# Mutating a nanobody against an HPt domain protein

The target is a Rhodobacterales protein containing a histidine phosphotransfer (HPt) domain. Its site is a helical surface where hydrophobic side chains lie among acidic and polar ones. All structures and binding outcomes here come from computation, and none has been measured.

Target sequence: MIDWTKVTELADDIGHDSLEEVLDLFLQDVETAMQTIALAEDLEAALHFVKGCALNLGFAAFADLCSEGEARAARGDPDSVDIAGLARAYRESRDLFLSEYRARLAA

Starting nanobody: QWQLVESGGGLVQAGGSLRLSCTASGFLVSTVLVGWYRQTAGNEREWVAFISPFGRTAYADSVKGRFTISRDNAKNTVYLQMNSLKPEDTAVYYCAAFSINTGRISWGQGTPVTVSS

Predicted structure:
């Protein structure tokens, strides 16, 4: 869950352009990771990285699914990871985040 | 607890170069967004450069082509290489790390840079 009151106060303190640049960089990183995750040679490491980014963006439900996939890969069962389900969960989280961001912080 | 320590500031002639360092503890610089800000007396802090976990970078227009942000994950350190320095780059430079989900910034104590003509 994102504390949007604190995020708004931060944007006012450092400038909306500054925070907007930060968010843009984070989202670009996650997009790249998700576009290539099905081809990862080390799926455990890829899911660990995406989980970290998701936690920083407040995508808690998506981070939980990444953690489940990470555990499956760590047990030697990477073929059991639901890549399509992860991609759907990411898109749902991203779309909600962008909608709330636009409503709260966009001019 | 997240901590950031800047170093590398000092006095330099216009046209010269400095490299600032920001060493983190309590977290890994590769897992969060880290950036540099600067502040002159009587003014608000302004952003200078950012580096993302994947290594994507962004620069303020005033420093593009002169400054480079980089990261050494083994040393848990982020650098700002400042070339072609101008007197208007004189400021206290701060390292910052961002947690989006809490709206929190962790700041270093700052390292002063003075560029003389």
């Amino acid at each position: 869950m994102i504390d949007w009151t604190k995020v708004t106060e931060l944007a006012d303190d450092i400038g909306h352009d500054s925070l907007e640049e930060v968010l843009d960089l984070f989202l670009q990183d996650v997009e790249t990771a998700m576009q290539t995750i099905a081809l990862a040679e080390d799926l455990e490491a890829a899911l660990h990285f995406v989980k970290g980014c998701a936690l920083n963006l407040g995508f808690a439900a998506f981070a939980d699914l990444c953690s489940e996939g990470e555990a499956r890969a760590a047990r030697g069962d990477p073929d059991s990871v639901d890549i399509a389900g992860l991609a759907r969960a990411y898109r749902e989280s991203r779309d909600l985040f962008l909608s709330e961001y636009r409503a709260r912080l966009a001019a | 607890q997240w901590q950031l320590v800047e170093s590398g500031g000092g006095l330099v002639q216009a046209g010269g170069s400095l490299r600032l360092s920001c060493t983190a503890s309590g977290f890994l610089v590769s897992t969060v967004l880290v950036g540099w800000y600067r502040q002159t007396a009587g003014n608000e802090r302004e952003w200078v450069a950012f580096i993302s976990p994947f290594g994507r970078t962004a620069y303020a227009d005033s420093v593009k082509g002169r400054f480079t942000i980089s990261r050494d994950n083994a040393k848990n350190t982020v650098y700002l290489q400042m070339n072609s320095l101008k007197p208007e780059d004189t400021a206290v430079y701060y390292c910052a790390a961002f947690s989006i989900n809490t709206g929190r910034i962790s700041w270093g104590q700052g390292t002063p840079v003075t560029v003389s003509s």

Numbering runs sequentially along each chain and follows no antibody scheme. At the start, binder L33, F50, F98 and I100 gather around target V22, while binder S52, F54 and R56 make polar contacts with target D29. Each variant mutates the template, meaning the best nanobody so far.

## S52W+F54R

In what direction, if any, would S52W+F54R move binding?

Prediction: Sharply downward. In the template, both CDR2 residues hydrogen-bond to target D29, and binder F54 also rests against target T32, A33 and F49. The variant cannot be placed reliably, so crowding by the tryptophan is only a possible cause.

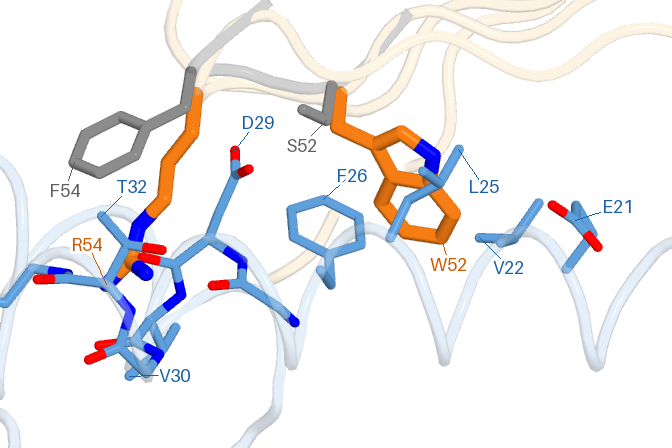
S52W+F54R laid onto the template's pose near target D29 and T32, with old side chains gray, new ones orange and target residues blue. Here and below, any dashes link polar atoms that lie close in one sampled model; the text goes by what most predictions agree on, which may be fewer bonds.

## V32H+F54L

Should V32H+F54L go into the affinity-maturation round?

Prediction: Yes; it seems to boost binding, and it becomes the template. Binder L54 keeps the backbone hydrogen bond to target D29 and still lies against T32 and F49, while binder R56 gains hydrogen bonds to target Q28. Position 32 in CDR1 goes from marginal contact to no steady contact. Neither mutation can be credited alone.

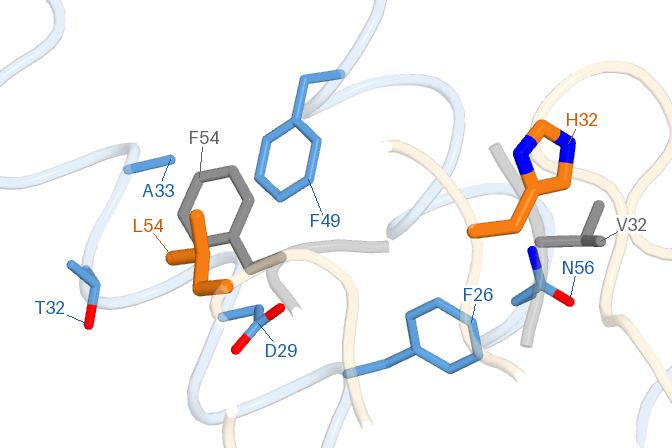
V32H+F54L with target F26, D29, T32 and F49.

## T102W

Judge the T102W variant: does binding drop?

Prediction: Yes, steeply. This CDR3 residue only grazes the target, at L55 before and K6 after. Binder F98 loses target L10 and F26, which suggests a disturbed loop, but the tryptophan's own contacts do not explain the drop.

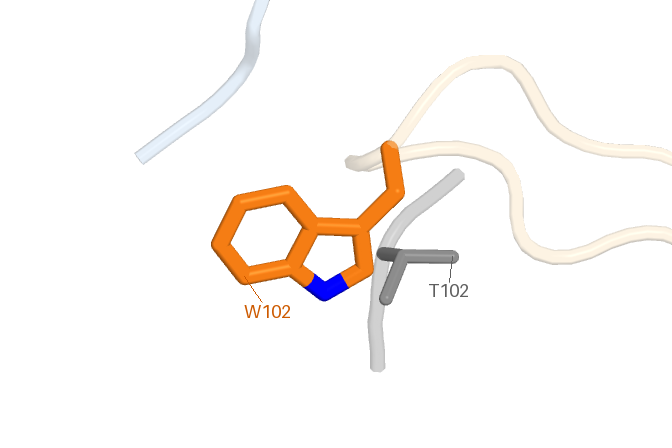
T102W, with the old binder laid onto the new pose and no target residue close enough to draw.

## N101D

Which way, if any, would N101D move binding?

Prediction: Upward, and the mutation joins the template. The CDR3 asparagine merely brushes target H48 and L55, whereas aspartate hydrogen-bonds to H48. A carboxylate is a good acceptor for a histidine NH, which may explain the gain. Binder W107 also picks up target I14.

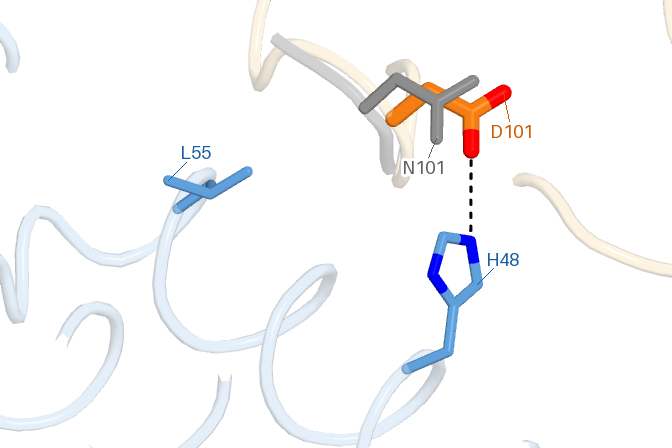
N101D with target H48 and L55.

## I105R

Does I105R belong in the maturation round?

Prediction: No; it seems to undermine binding. Arginine turns a faint CDR3 contact into a salt bridge with target D13. However, binder L33 loses target L25, and binder Y37 trades its hydrogen bond to target S18 for one to the I14 backbone. The new charge pair may not repay the cost of shedding water.

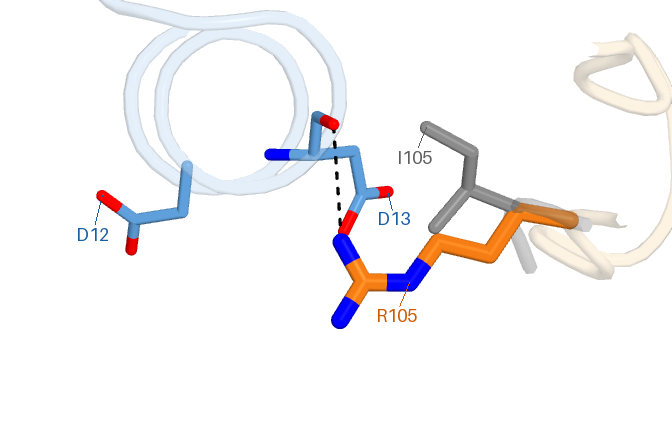
I105R near target D12 and D13, with the old binder laid onto the new pose.

## L33M+I100N

Judge L33M+I100N: does binding fall?

Prediction: Yes, it falls. Methionine in CDR1 keeps target L25 and F26 but loses V22. Asparagine meets target G52 as isoleucine does, yet neighboring binder D101 loses its bond to target H48. Either loss could matter.

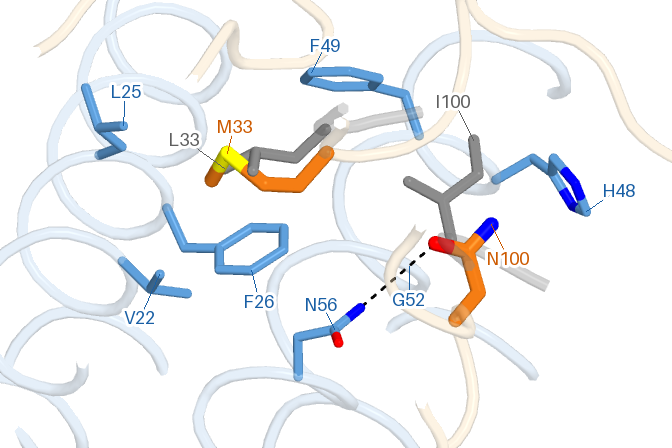
L33M+I100N with target V22, F26, H48 and G52.

## R56H+F98Y

In what direction, if any, would R56H+F98Y shift binding?

Prediction: Upward, and both mutations enter the template. Binder Y98 retains target L10, I14 and F26, gives up V22, and adds contact with D13 and a hydrogen bond to N56. Binder H56 forfeits the salt bridge to target D29 but still hydrogen-bonds to Q28 and T32. Tyrosine plausibly suits a hydrophobic patch with a polar rim, though its effect is not isolated.

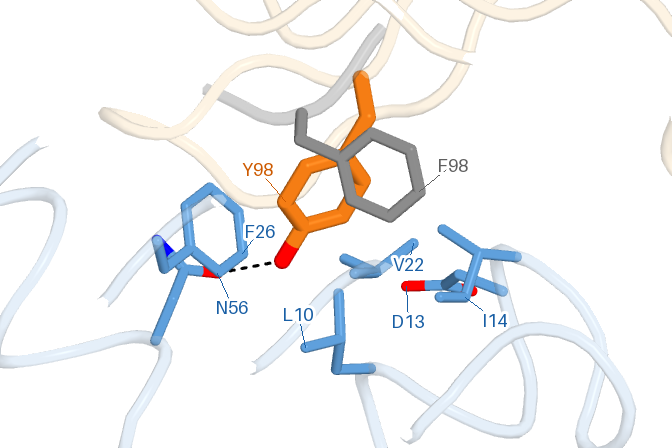
F98Y with target L10, D13, I14, F26 and N56.

## L33Y+S52G

Should L33Y+S52G be taken forward?

Prediction: No; it seems to undermine binding badly. Glycine removes the serine's hydrogen bond to target D29. Binder Y33 makes its own bond to that aspartate and reaches target L25 and F26, but abandons V22, while binder F50 loses target S18 and L25. The replacement bond apparently cannot compensate.

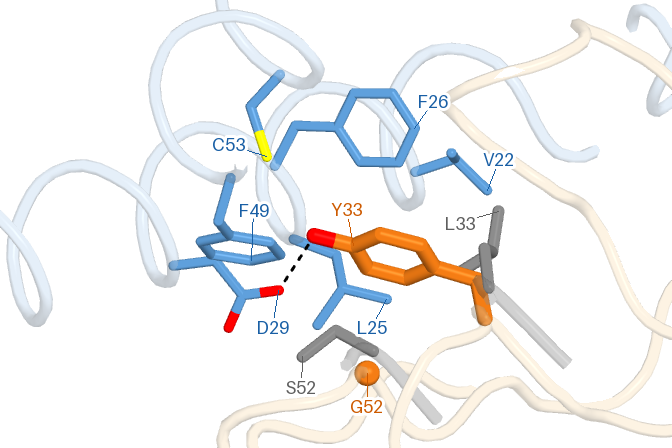
L33Y+S52G with target V22, L25, F26 and D29.

## S52K+H56W

Judge S52K+H56W: does binding drop?

Prediction: Yes, by a wide margin. The original pair hydrogen-bonds to target Q28, D29 and T32, and the variant has no dependable binding geometry. Lysine complements aspartate in charge, but these larger side chains may not fit.

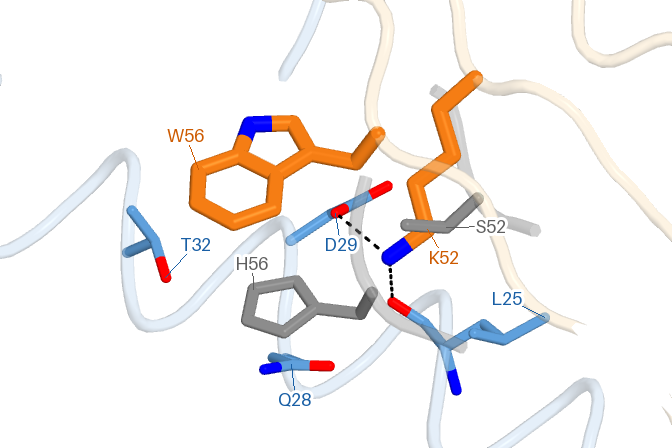
S52K+H56W with target L25, Q28, D29 and T32.

## P53Y+I100L

Where, if anywhere, would P53Y+I100L move binding?

Prediction: Downward. Binder Y53 keeps proline's contact with target F49 and adds a backbone hydrogen bond to D29. Binder L100 gains target F49 but loses G52 and the backbone bond to N56. The loss in CDR3 may outweigh the gain in CDR2.

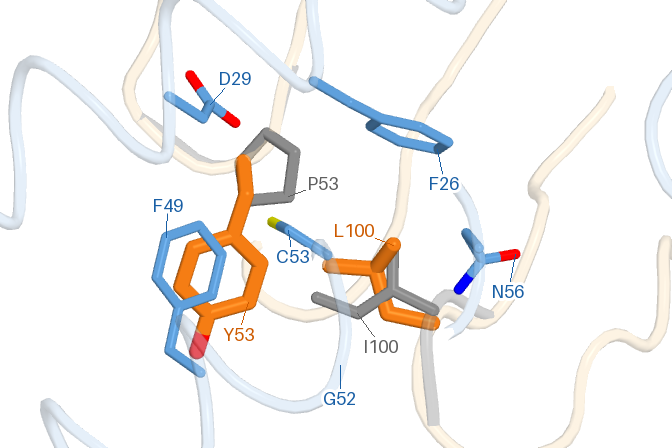
P53Y+I100L with target D29, F49, G52 and N56.

## T57I+I105M

Should T57I+I105M go into the maturation round?

Prediction: Optional; binding seems unaffected, and the template stays. Binder position 57 hardly reaches target L25 with either side chain. Binder M105 exchanges a glancing contact with target D13 for packing against I14, to no evident benefit.

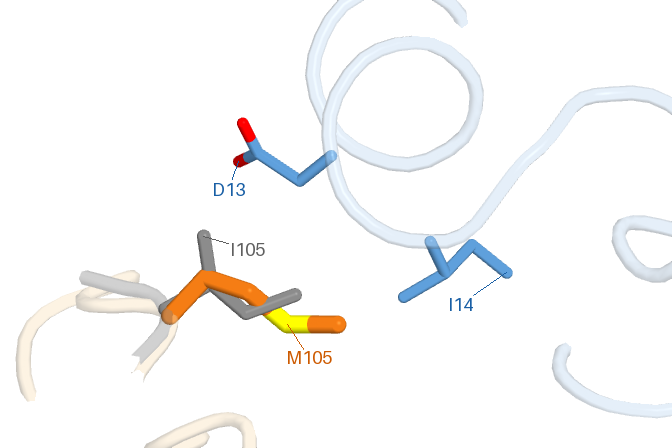
I105M with target D13 and I14.

## S52K+I105K

Judge S52K+I105K: does binding weaken?

Prediction: Yes, greatly. No trustworthy pose emerges, so the new contacts are unknown. Binder I105 only skims target D13, which makes the loss of the serine's bond to target D29 the likelier cause, although either lysine could contribute.

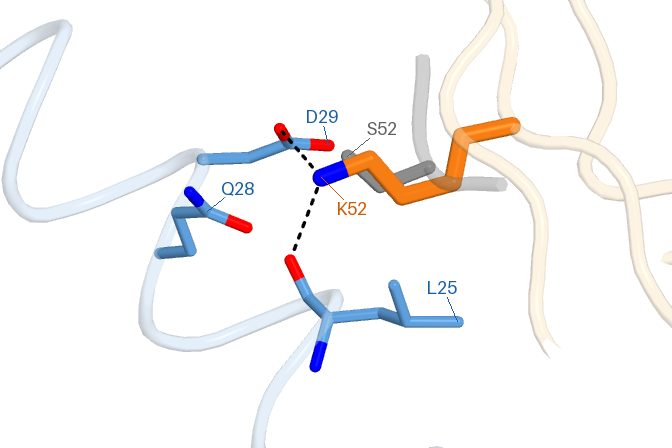
S52K with target L25, Q28 and D29.

## G103H

In what direction, if any, would G103H move binding?

Prediction: No direction; it stays put, as does the template. The CDR3 glycine lies just within reach of target D13, and histidine only brushes D13 and N56. The position appears peripheral.

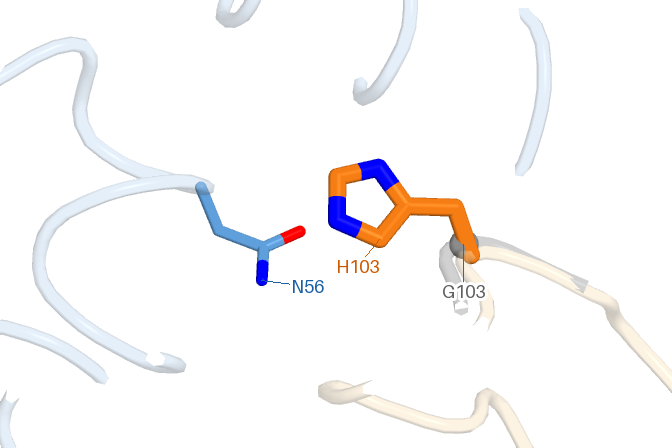
G103H with target N56.

## F50L

Is F50L one for the maturation round?

Prediction: Optional; binding seems unchanged, and the template keeps phenylalanine. Leucine in CDR2 loses target S18 but still covers V22 and L25. Hydrophobic packing there seems to matter more than an aromatic ring.

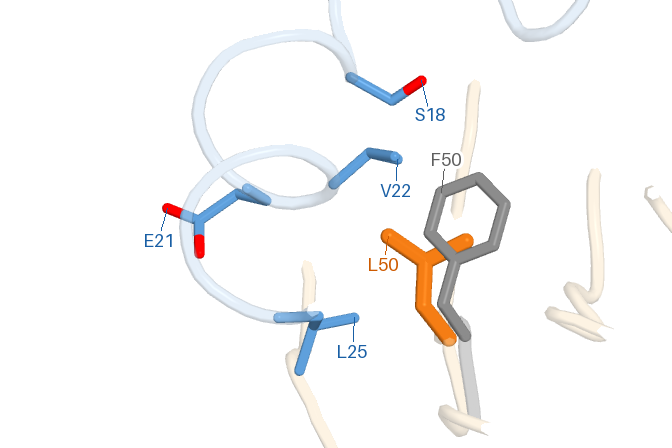
F50L with target S18, V22 and L25.

## F50W+L54G

Judge F50W+L54G: does binding drop?

Prediction: Yes, it drops. Binder W50 reaches target I14 and hydrogen-bonds to S18, but leaves L25. Binder G54 retains the backbone bond to target D29, with no side chain to cover T32, A33 and F49. Lost packing at either position could be responsible.

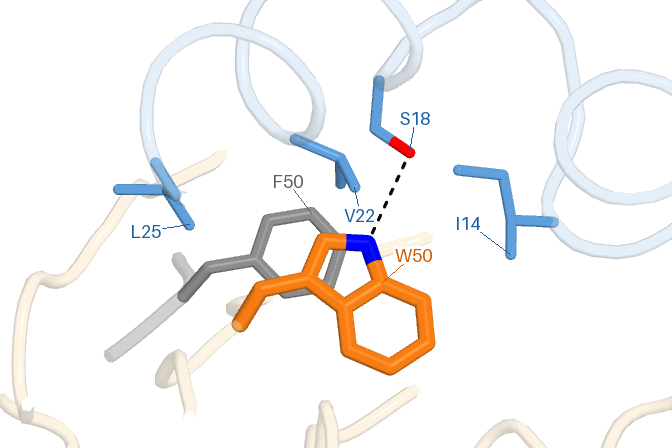
F50W with target I14, S18, V22 and L25.

## F50T+I100S

Which way, if any, would F50T+I100S push binding?

Prediction: Far downward. Binder T50 holds target L25 but loses S18 and V22. Binder S100 keeps only target G52, losing F26, C53 and the backbone bond to N56. Small polar side chains probably cover too little of this hydrophobic surface.

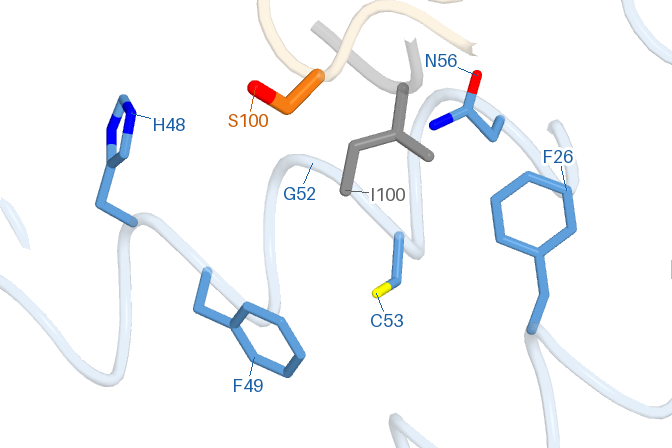
I100S with target F26, G52, C53 and N56.

## L33W+I100L

Should L33W+I100L advance to maturation?

Prediction: No; it seems to weaken binding severely. Binder W33 leaves target V22 for a broad patch including L25, F26 and F49, and binder L100 keeps isoleucine's contacts while adding others. Meanwhile, binder F50 loses target S18 and L25, as it does in the L33Y+S52G variant. A large ring at position 33 may displace its neighbor.

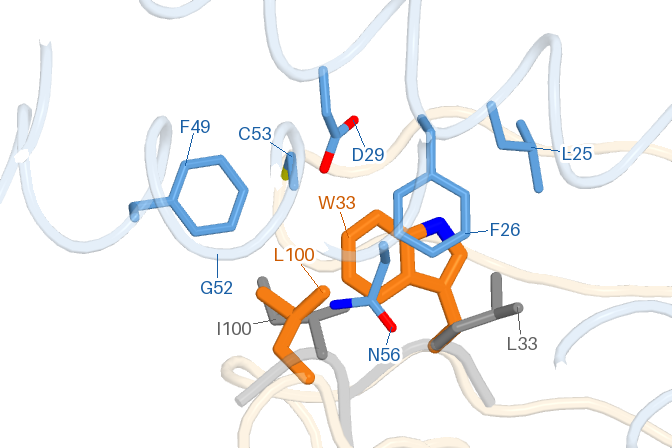
L33W+I100L with target L25, F26, F49 and C53.

## S52T+Y98D

Judge S52T+Y98D: does binding fall?

Prediction: Yes, sharply, and the complex cannot be modelled with confidence. Aspartate would put a negative charge where tyrosine meets target L10, I14 and the acidic D13. Threonine keeps a hydroxyl but adds a methyl group near target D29. Their effects cannot be separated.

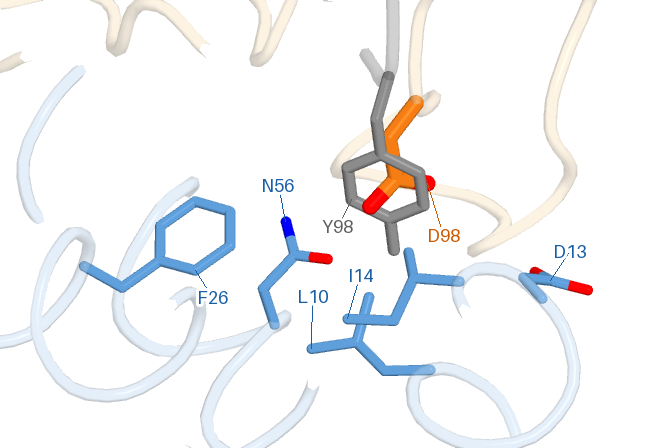
Y98D with target L10, D13, I14, F26 and N56.

## S52H+H56F

In what direction, if any, would S52H+H56F move binding?

Prediction: Steeply downward. The pose is too uncertain to read contacts from. Phenylalanine's side chain cannot reproduce the hydrogen bonds to target Q28 and T32, and histidine may be too large for the serine's place beside target D29.

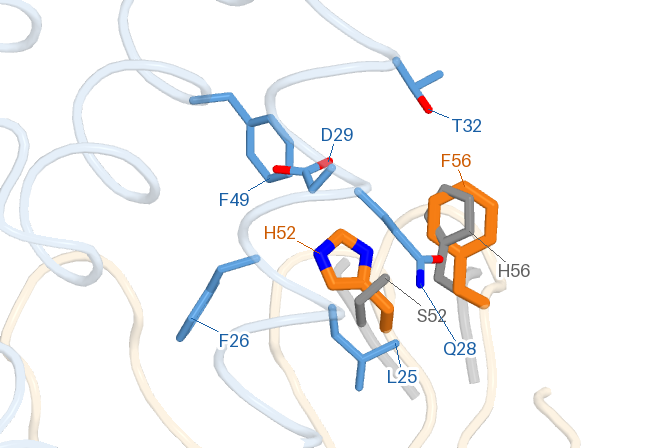
S52H+H56F with target L25, Q28, D29 and T32.

## What this target wants from a binder

The best design carries V32H+F54L+R56H+F98Y+N101D. It is predicted to bind far better than the starting nanobody, and its interface is modelled with confidence.

Final sequence: QWQLVESGGGLVQAGGSLRLSCTASGFLVSTHLVGWYRQTAGNEREWVAFISPLGHTAYADSVKGRFTISRDNAKNTVYLQMNSLKPEDTAVYYCAAYSIDTGRISWGQGTPVTVSS

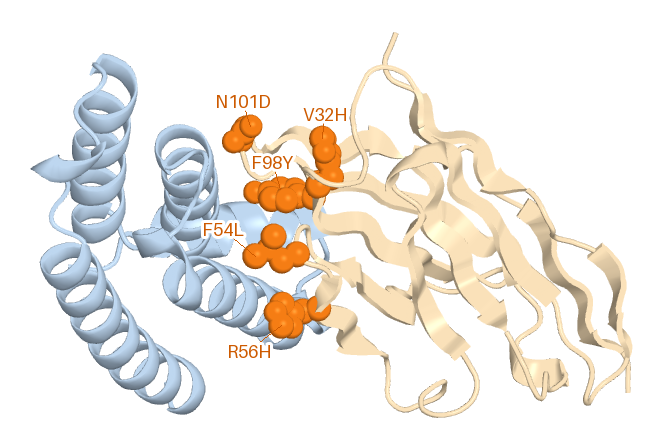
The final complex, with the target pale blue, the binder pale orange and side chains that differ from the start as orange spheres.

The predictions favor hydrophobic side chains over target V22, L25 and F26: leucine at binder position 33, phenylalanine or leucine at 50, and isoleucine at 100. Framework Y37 and W47 extend this cover across target I14, D17, S18 and E21.

Around that core, they favor compact hydrogen-bonding groups. Binder S52 and the backbone of L54 hold target D29, binder H56 engages target Q28 and T32, and binder Y98 combines ring packing with a bond to target N56. Binder D101, which pairs with target H48, is the only gain traced to a single mutation.

The predictions argue against large rings at binder positions 33 and 102, arginine at 105, and small polar or charged replacements for the packing residues. They also favor leaving S52 alone, since every variant that changes it fares far worse, although each carries a second mutation. An added contact is not enough to improve predicted binding, so weigh it against what its neighbors lose.